# Fitting a minibinder to a thiolase strand

The binder covers an exposed β-strand on a thiolase from Pseudomonadota, along with the loop that follows it. The strand offers backbone hydrogen bonds and a mix of small and aromatic side chains, while the loop presents a histidine and a tyrosine.

Target: MSTYLPTQLPGPQPDLDDQPFWDFCKARELRIQACADCGKLRHPPMPACPACRSMRTTWRAVPGTGTVFSFTVCHYPAHASLKDVVPYNVSVVLLDGTDDIRIVSNVIDAEPDEIAIGMRVALAWDEVADGQVLPRFRRAP

Starting minibinder, 91 residues: GFFEYFMENQGEFMLLIIEQFQYAGGLTKSEFLDYFDASKEDIKDHLNQSDDFDKDKFEFKAEFDEKKNELKITMKYGKVKVDGKLPLPKN

Predicted structure:
Amino acid sequence: MSTYLPTQLPGPQPDLDDQPFWDFCKARELRIQACADCGKLRHPPMPACPACRSMRTTWRAVPGTGTVFSFTVCHYPAHASLKDVVPYNVSVVLLDGTDDIRIVSNVIDAEPDEIAIGMRVALAWDEVADGQVLPRFRRAP
Amino acid sequence: GFFEYFMENQGEFMLLIIEQFQYAGGLTKSEFLDYFDASKEDIKDHLNQSDDFDKDKFEFKAEFDEKKNELKITMKYGKVKVDGKLPLPKN
Repeated sequence: MSTYLPTQLPGPQPDLDDQPFWDFCKARELRIQACADCGKLRHPPMPACPACRSMRTTWRAVPGTGTVFSFTVCHYPAHASLKDVVPYNVSVVLLDGTDDIRIVSNVIDAEPDEIAIGMRVALAWDEVADGQVLPRFRRAP
Repeated sequence: GFFEYFMENQGEFMLLIIEQFQYAGGLTKSEFLDYFDASKEDIKDHLNQSDDFDKDKFEFKAEFDEKKNELKITMKYGKVKVDGKLPLPKN
């Protein structure tokens, strides 16, 4: 497996609420937190359901496809280790199989001028340092 | 200093700005663009309260693509540049 741009960014630092999300990513499963009482999906993970305030949670598998909802292009390195990867994107992907779940990620193998709002994307799992696995996205038909 | 702060957080600033405009749902396109024009001077004024902020290095602008119904936002501070694109609300 190859590491994507930006390859020099630190990996995620999981917390108590999002640790299951990252554990599923290590298993190459994209699962979104769902309220166990009312079924509302939410992301990023958080302790209480925003709709019904339940603390009971489950993790729903989603297809791993989606569309670019919005994106950002950084032309200057945020850290010296990124000087060789600019310009790079930070893209918000609206996940299929959900009403409104957006995930912040990167579209790999696309130059910034090849990215468009509404563009179809699909999961491309990225194993980074220390065996962490991140959900990146590639262009899809 | 402010330069390093802006450099390190440029992407997060743009994502937060995009999110703020998306939460202004219910506005027409015209109202949304008026909101953006008013906001850029407010943003400059707030940043100018920082000891290290040099307003002459700061640029915050938008370009509207009417055909695609998209807004492109550009922020600069000196040589640091970040672009953002978002869909606009429908009229």

Every structure and outcome here is computed, and none is measured.

The binder's third strand pairs with the target strand, joining binder K81, D83 and K85 to target H75, V73 and F71, respectively. Its first helix lies alongside, reaching target T72, C74 and Y76. Each candidate mutates the template, meaning the best binder so far, and is compared with it.

## 1. I18A

Problem: What does shortening a helix side chain with I18A do?

Solution: It is expected to hurt. I18 only grazes target S70, F71 and T72, whereas A18 rests against target F69 in a shifted pose. Binder Q10 loses its hydrogen bond to the target Y76 backbone, so the larger residue may help position the helix.

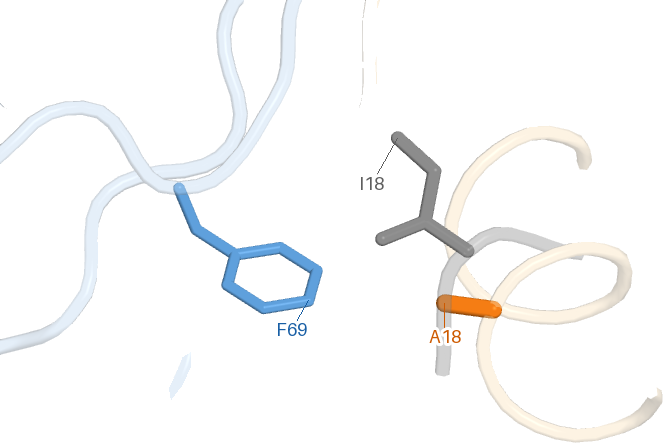
I18A near target F69, with the old binder overlaid on the new pose, the old side chain gray, the new orange and the target blue. Throughout, dashed lines are the polar contacts of just the one model drawn; some don't hold up in repeat predictions, and the text doesn't count them.

## 2. E66D+V80A+D83E

Problem: How does E66D+V80A+D83E compare?

Solution: It ranks far worse, with no reliable placement on the target. In the template, V80 touches target Y76, D83 bonds to target V73 and H75, and E66 has no lasting contact. Reduced hydrophobic cover for the tyrosine could matter, but no mutation is isolated.

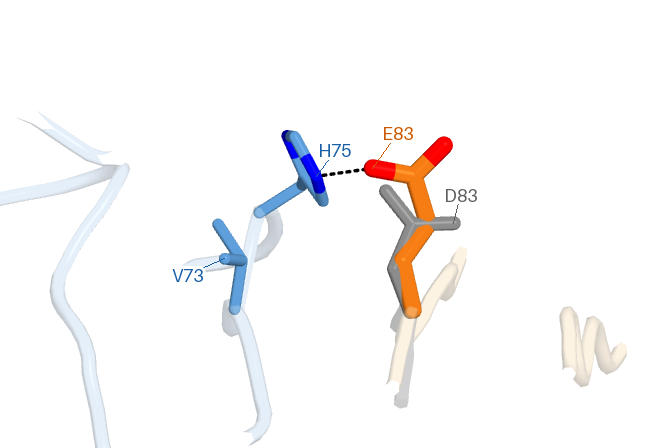
D83E with target V73 and H75.

## 3. K81F+V82R+K85D

Problem: What follows from K81F+V82R+K85D, all in the pairing strand?

Solution: This is a much poorer predicted binder, and its position is uncertain. The original side chains lie against target H75, C74 and F71, respectively. Changing their size and charge together may disrupt the pairing.

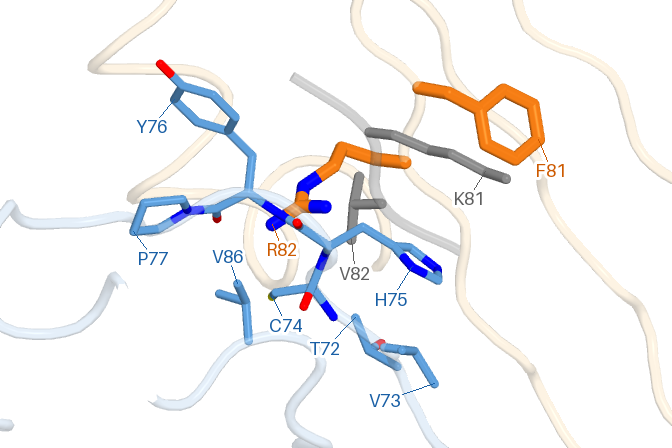
V82R and K81F, overlaid on the earlier pose, beside target T72 through P77.

## 4. K79R

Problem: Where does the loop mutation K79R rank?

Solution: It ranks about the same, so the template stays. Lysine and arginine both lie against target Y76 and hydrogen-bond to it, suggesting that either long, positive side chain serves.

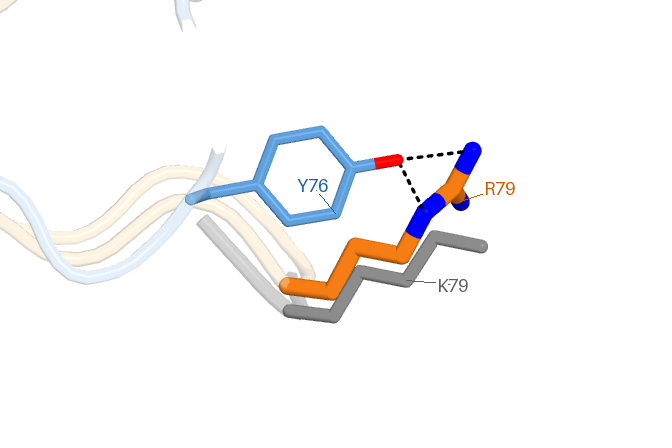
K79R beside target Y76.

## 5. E8L+Q22E+K85L

Problem: How does E8L+Q22E+K85L fare?

Solution: It is expected to reduce affinity. L85 keeps its contacts with target F71 and adds target I117, but E22 leaves target F69 and R102, and L8 finds no steady partner. The binder shifts, drawing its F3, M7 and Q10 off target Y76, which may outweigh the new packing.

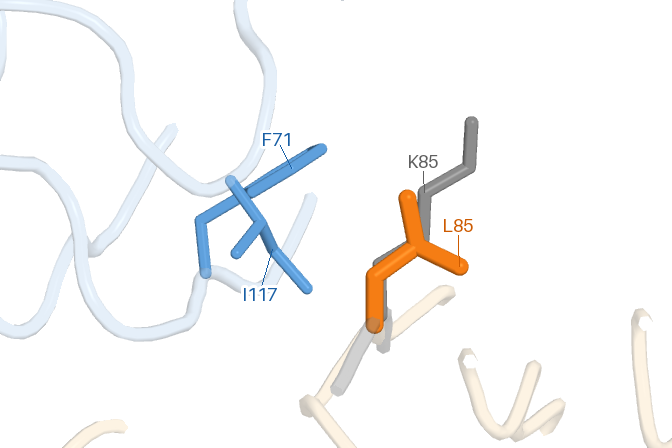
K85L with target F71 and I117.

## 6. E8L+G11A+I18V

Problem: What does E8L+G11A+I18V do in the helix?

Solution: The combination ranks far worse. L8 and V18 lose their predecessors' faint contacts, while A11 brushes target T72 and V90. As the binder moves, its F3 and M7 leave target Y76 and its Q10 leaves target C74. This candidate cannot show which mutation is responsible.

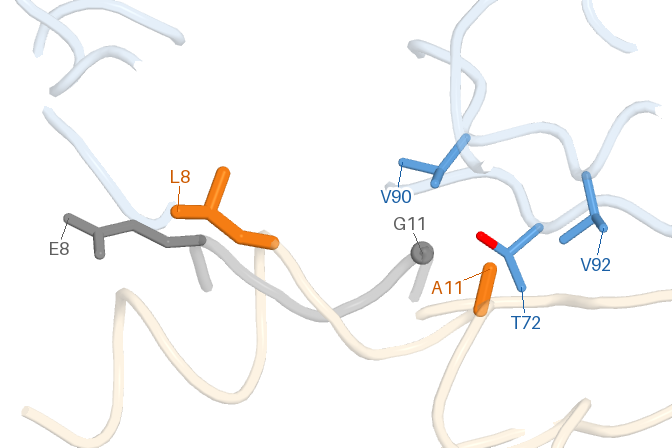
G11A and E8L with target T72, V90 and V92, the old binder overlaid on the new pose.

## 7. E8H

Problem: Does E8H help or hurt?

Solution: It is expected to hurt. E8 merely skims target A78, whereas H8 hydrogen-bonds to its backbone, and binder L15 and I18 gain packing. These contacts do not explain the decline.

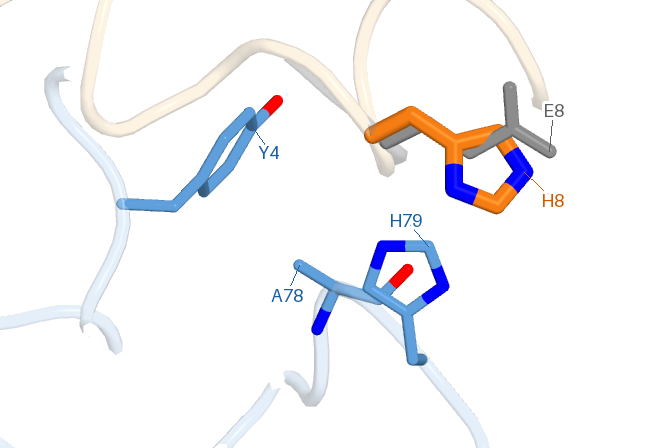
E8H with target Y4, A78 and H79.

## 8. E8N

Problem: What about a small amide there, E8N?

Solution: It is predicted to destabilize the complex greatly. N8 still only skims target A78. Binder L15 gains target T72, but binder F3 loses target Y76 and binder P87 loses target F69. The effect seems indirect, and its size is hard to explain.

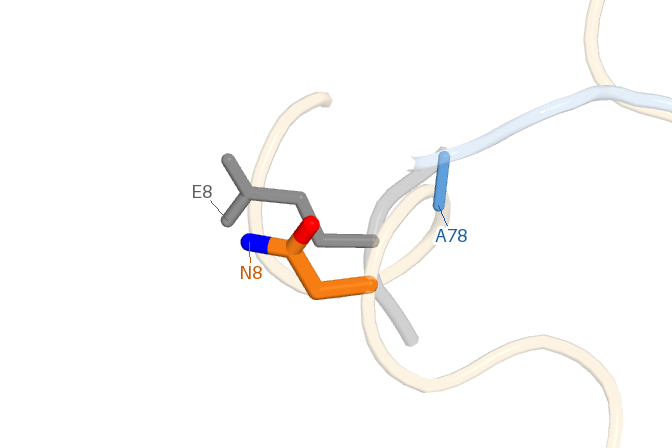
E8N beside target A78.

## 9. Q22E+E66D+D83T

Problem: How does the complex respond to Q22E+E66D+D83T?

Solution: The candidate ranks worse. E22 turns a hydrogen bond with target R102 into a salt bridge, T83 preserves the bonds to target V73 and H75, and D66 remains uninvolved. Nothing in these contacts accounts for the drop.

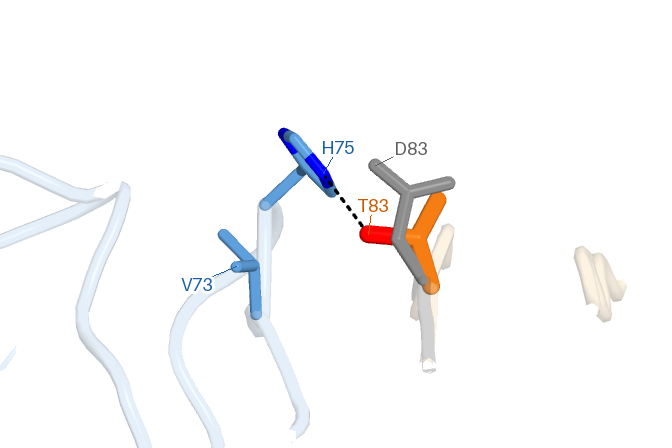
D83T with target V73 and H75.

## 10. G11A

Problem: What does G11A do on its own?

Solution: It is expected to enhance affinity, and it enters the template. G11 hardly reaches target T72 and C74, whereas A11 sets its methyl group against target V90. Alanine plausibly fills a small hydrophobic gap and steadies the helix. Candidate 6 therefore probably suffers from its other mutations or their combination with this one.

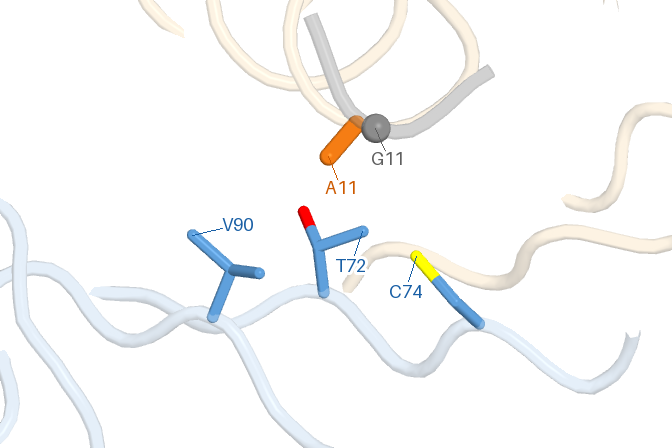
G11A among target T72, C74 and V90.

## 11. M14R

Problem: With A11 in place, what does M14R bring?

Solution: The result is a far poorer predicted binder. M14 rests on target T72, while R14 hydrogen-bonds to target S70, T72 and the V90 backbone. However, binder Q10 loses target C74 and Y76. That loss, and perhaps the cost of burying a charge, may exceed the gains.

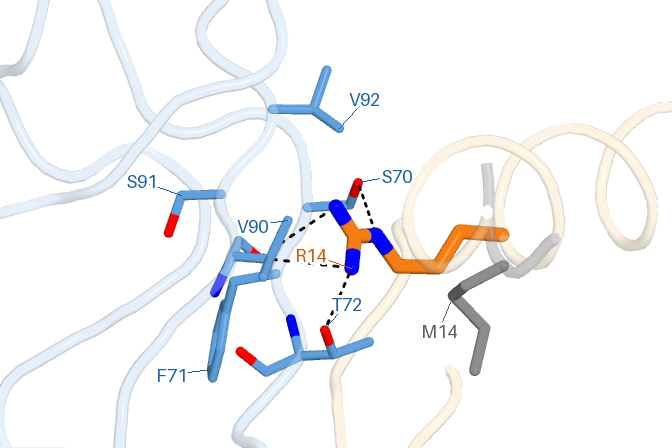
M14R near target S70, F71, T72 and V90, the old binder overlaid on the new pose.

## 12. Q10D+D83Q+K85R

Problem: Which way does Q10D+D83Q+K85R move the ranking?

Solution: It ranks far worse. Q83 and R85 maintain the strand contacts, but D10 only grazes target C74 and Y76. The pose shifts, and binder F3 and M7 lose target Y76 and A78, respectively. Aspartate is shorter than glutamine and lacks its amide donor, a possible cause.

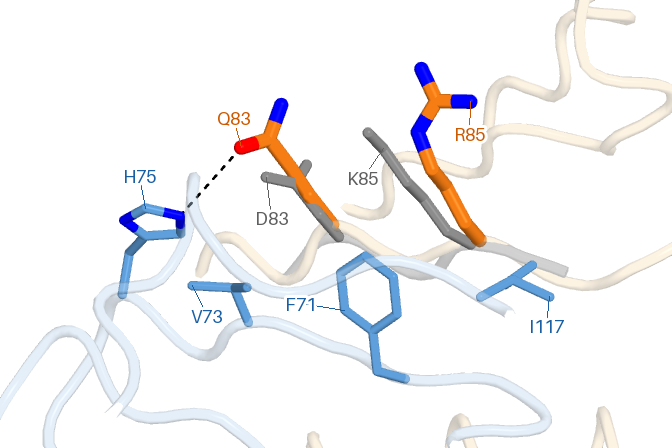
D83Q and K85R with target F71, V73, H75 and I117.

## 13. M7V+M14H+K81L

Problem: What is the effect of M7V+M14H+K81L?

Solution: Together they are expected to reduce affinity. V7 scarcely reaches target Y76 and A78, where methionine packs, and H14 lets go of target T72. L81 keeps the backbone bond to target H75 but leans on target Y76 instead. Thinner helix packing may be the cost.

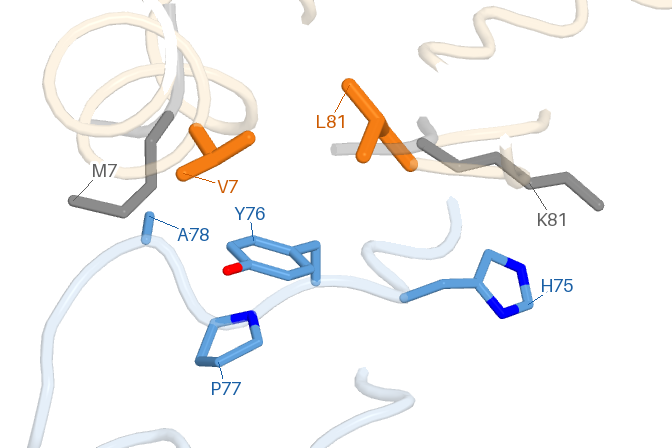
K81L and M7V beside target H75 through A78.

## 14. F3M+Q10L+V80I

Problem: How does F3M+Q10L+V80I perform?

Solution: It is expected to hurt badly. I80 stays on target Y76, but M3 loses that ring, and L10 loses both target C74 and the bond to the Y76 backbone. Leucine's side chain cannot hydrogen-bond, which likely contributes.

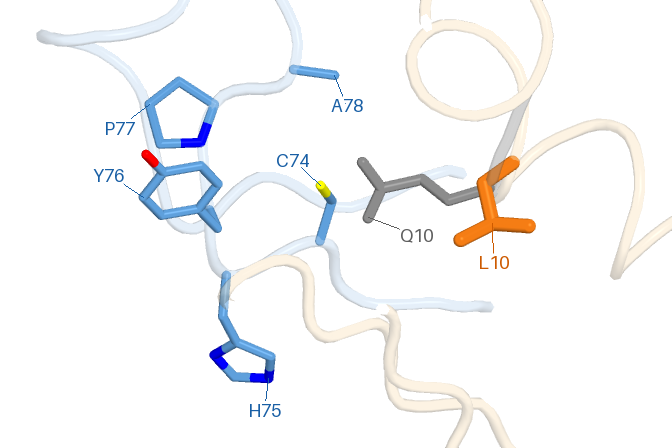
Q10L near target C74 through A78.

## 15. Q10F

Problem: What happens with Q10F alone?

Solution: It ranks far worse, and no dependable binding pose emerges. Phenylalanine cannot reproduce glutamine's bond to the target Y76 backbone and may be too bulky beside target C74. This single mutation supports a role for Q10 in candidates 12 and 14.

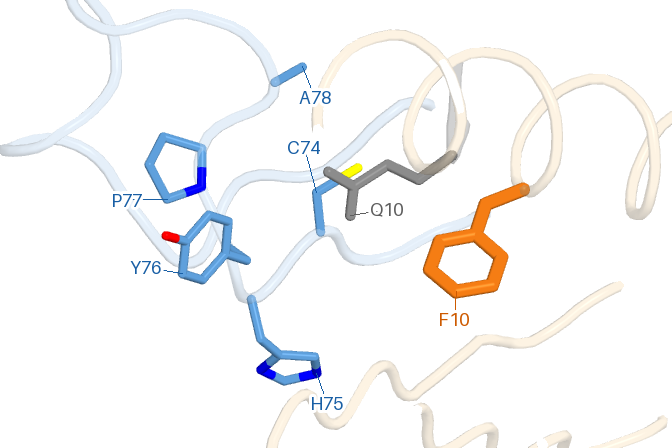
Q10F, overlaid on the earlier pose, near target C74 through A78.

## 16. I18F+D83E+L86T

Problem: Where does I18F+D83E+L86T land?

Solution: It is a better predicted binder and becomes the template. F18 lies on target S70, as isoleucine does in the previous template, and T86 remains peripheral. E83 keeps its bonds to target V73 and H75 and adds packing on that histidine, perhaps through its extra length. Binder Q22 loses target F69 and R102. No mutation earns sole credit, and D83E also appears in the much poorer candidate 2.

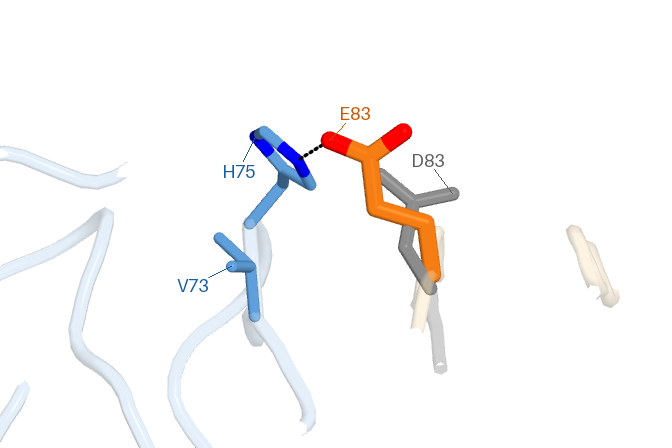
D83E beside target V73 and H75.

## What this target wants

The best design carries G11A+I18F+D83E+L86T and ranks far better than the start, with a confidently predicted interface.

Final sequence: GFFEYFMENQAEFMLLIFEQFQYAGGLTKSEFLDYFDASKEDIKDHLNQSDDFDKDKFEFKAEFDEKKNELKITMKYGKVKVEGKTPLPKN

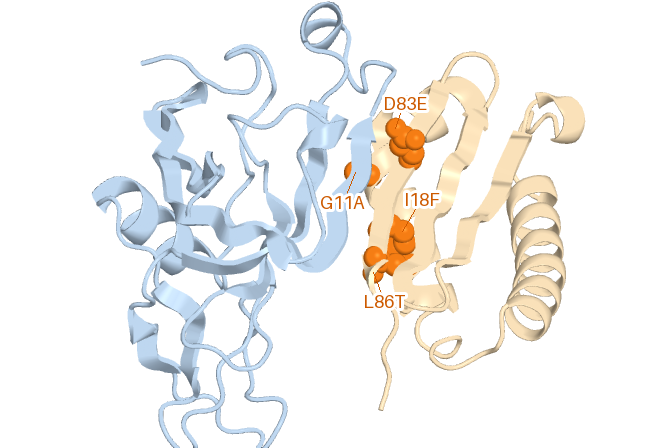
The final complex, with the target pale blue, the binder pale orange and the mutated side chains as orange spheres.

The predictions favor a binder strand whose positions 81, 83 and 85 pair with the backbone of target H75, V73 and F71. In the best design, E83 also engages the histidine through its side chain, compact V82 covers target C74, and P87 meets target F69 and I117.

On the helix, they favor glutamine at 10 to bond with the target Y76 backbone, alanine at 11 against target V90, and uncharged, flexible methionine at 14 over target T72. A large hydrophobic residue appears to suit position 18. Binder F3, M7 and V80 supply nonpolar cover for target Y76, with lysine or arginine acceptable at 79.

The predictions disfavor replacing binder Q10, putting arginine at 14, shrinking 18 to alanine, or swapping E8 for histidine or asparagine. They also argue against gaining new hydrogen bonds at the price of the helix's hold on target Y76.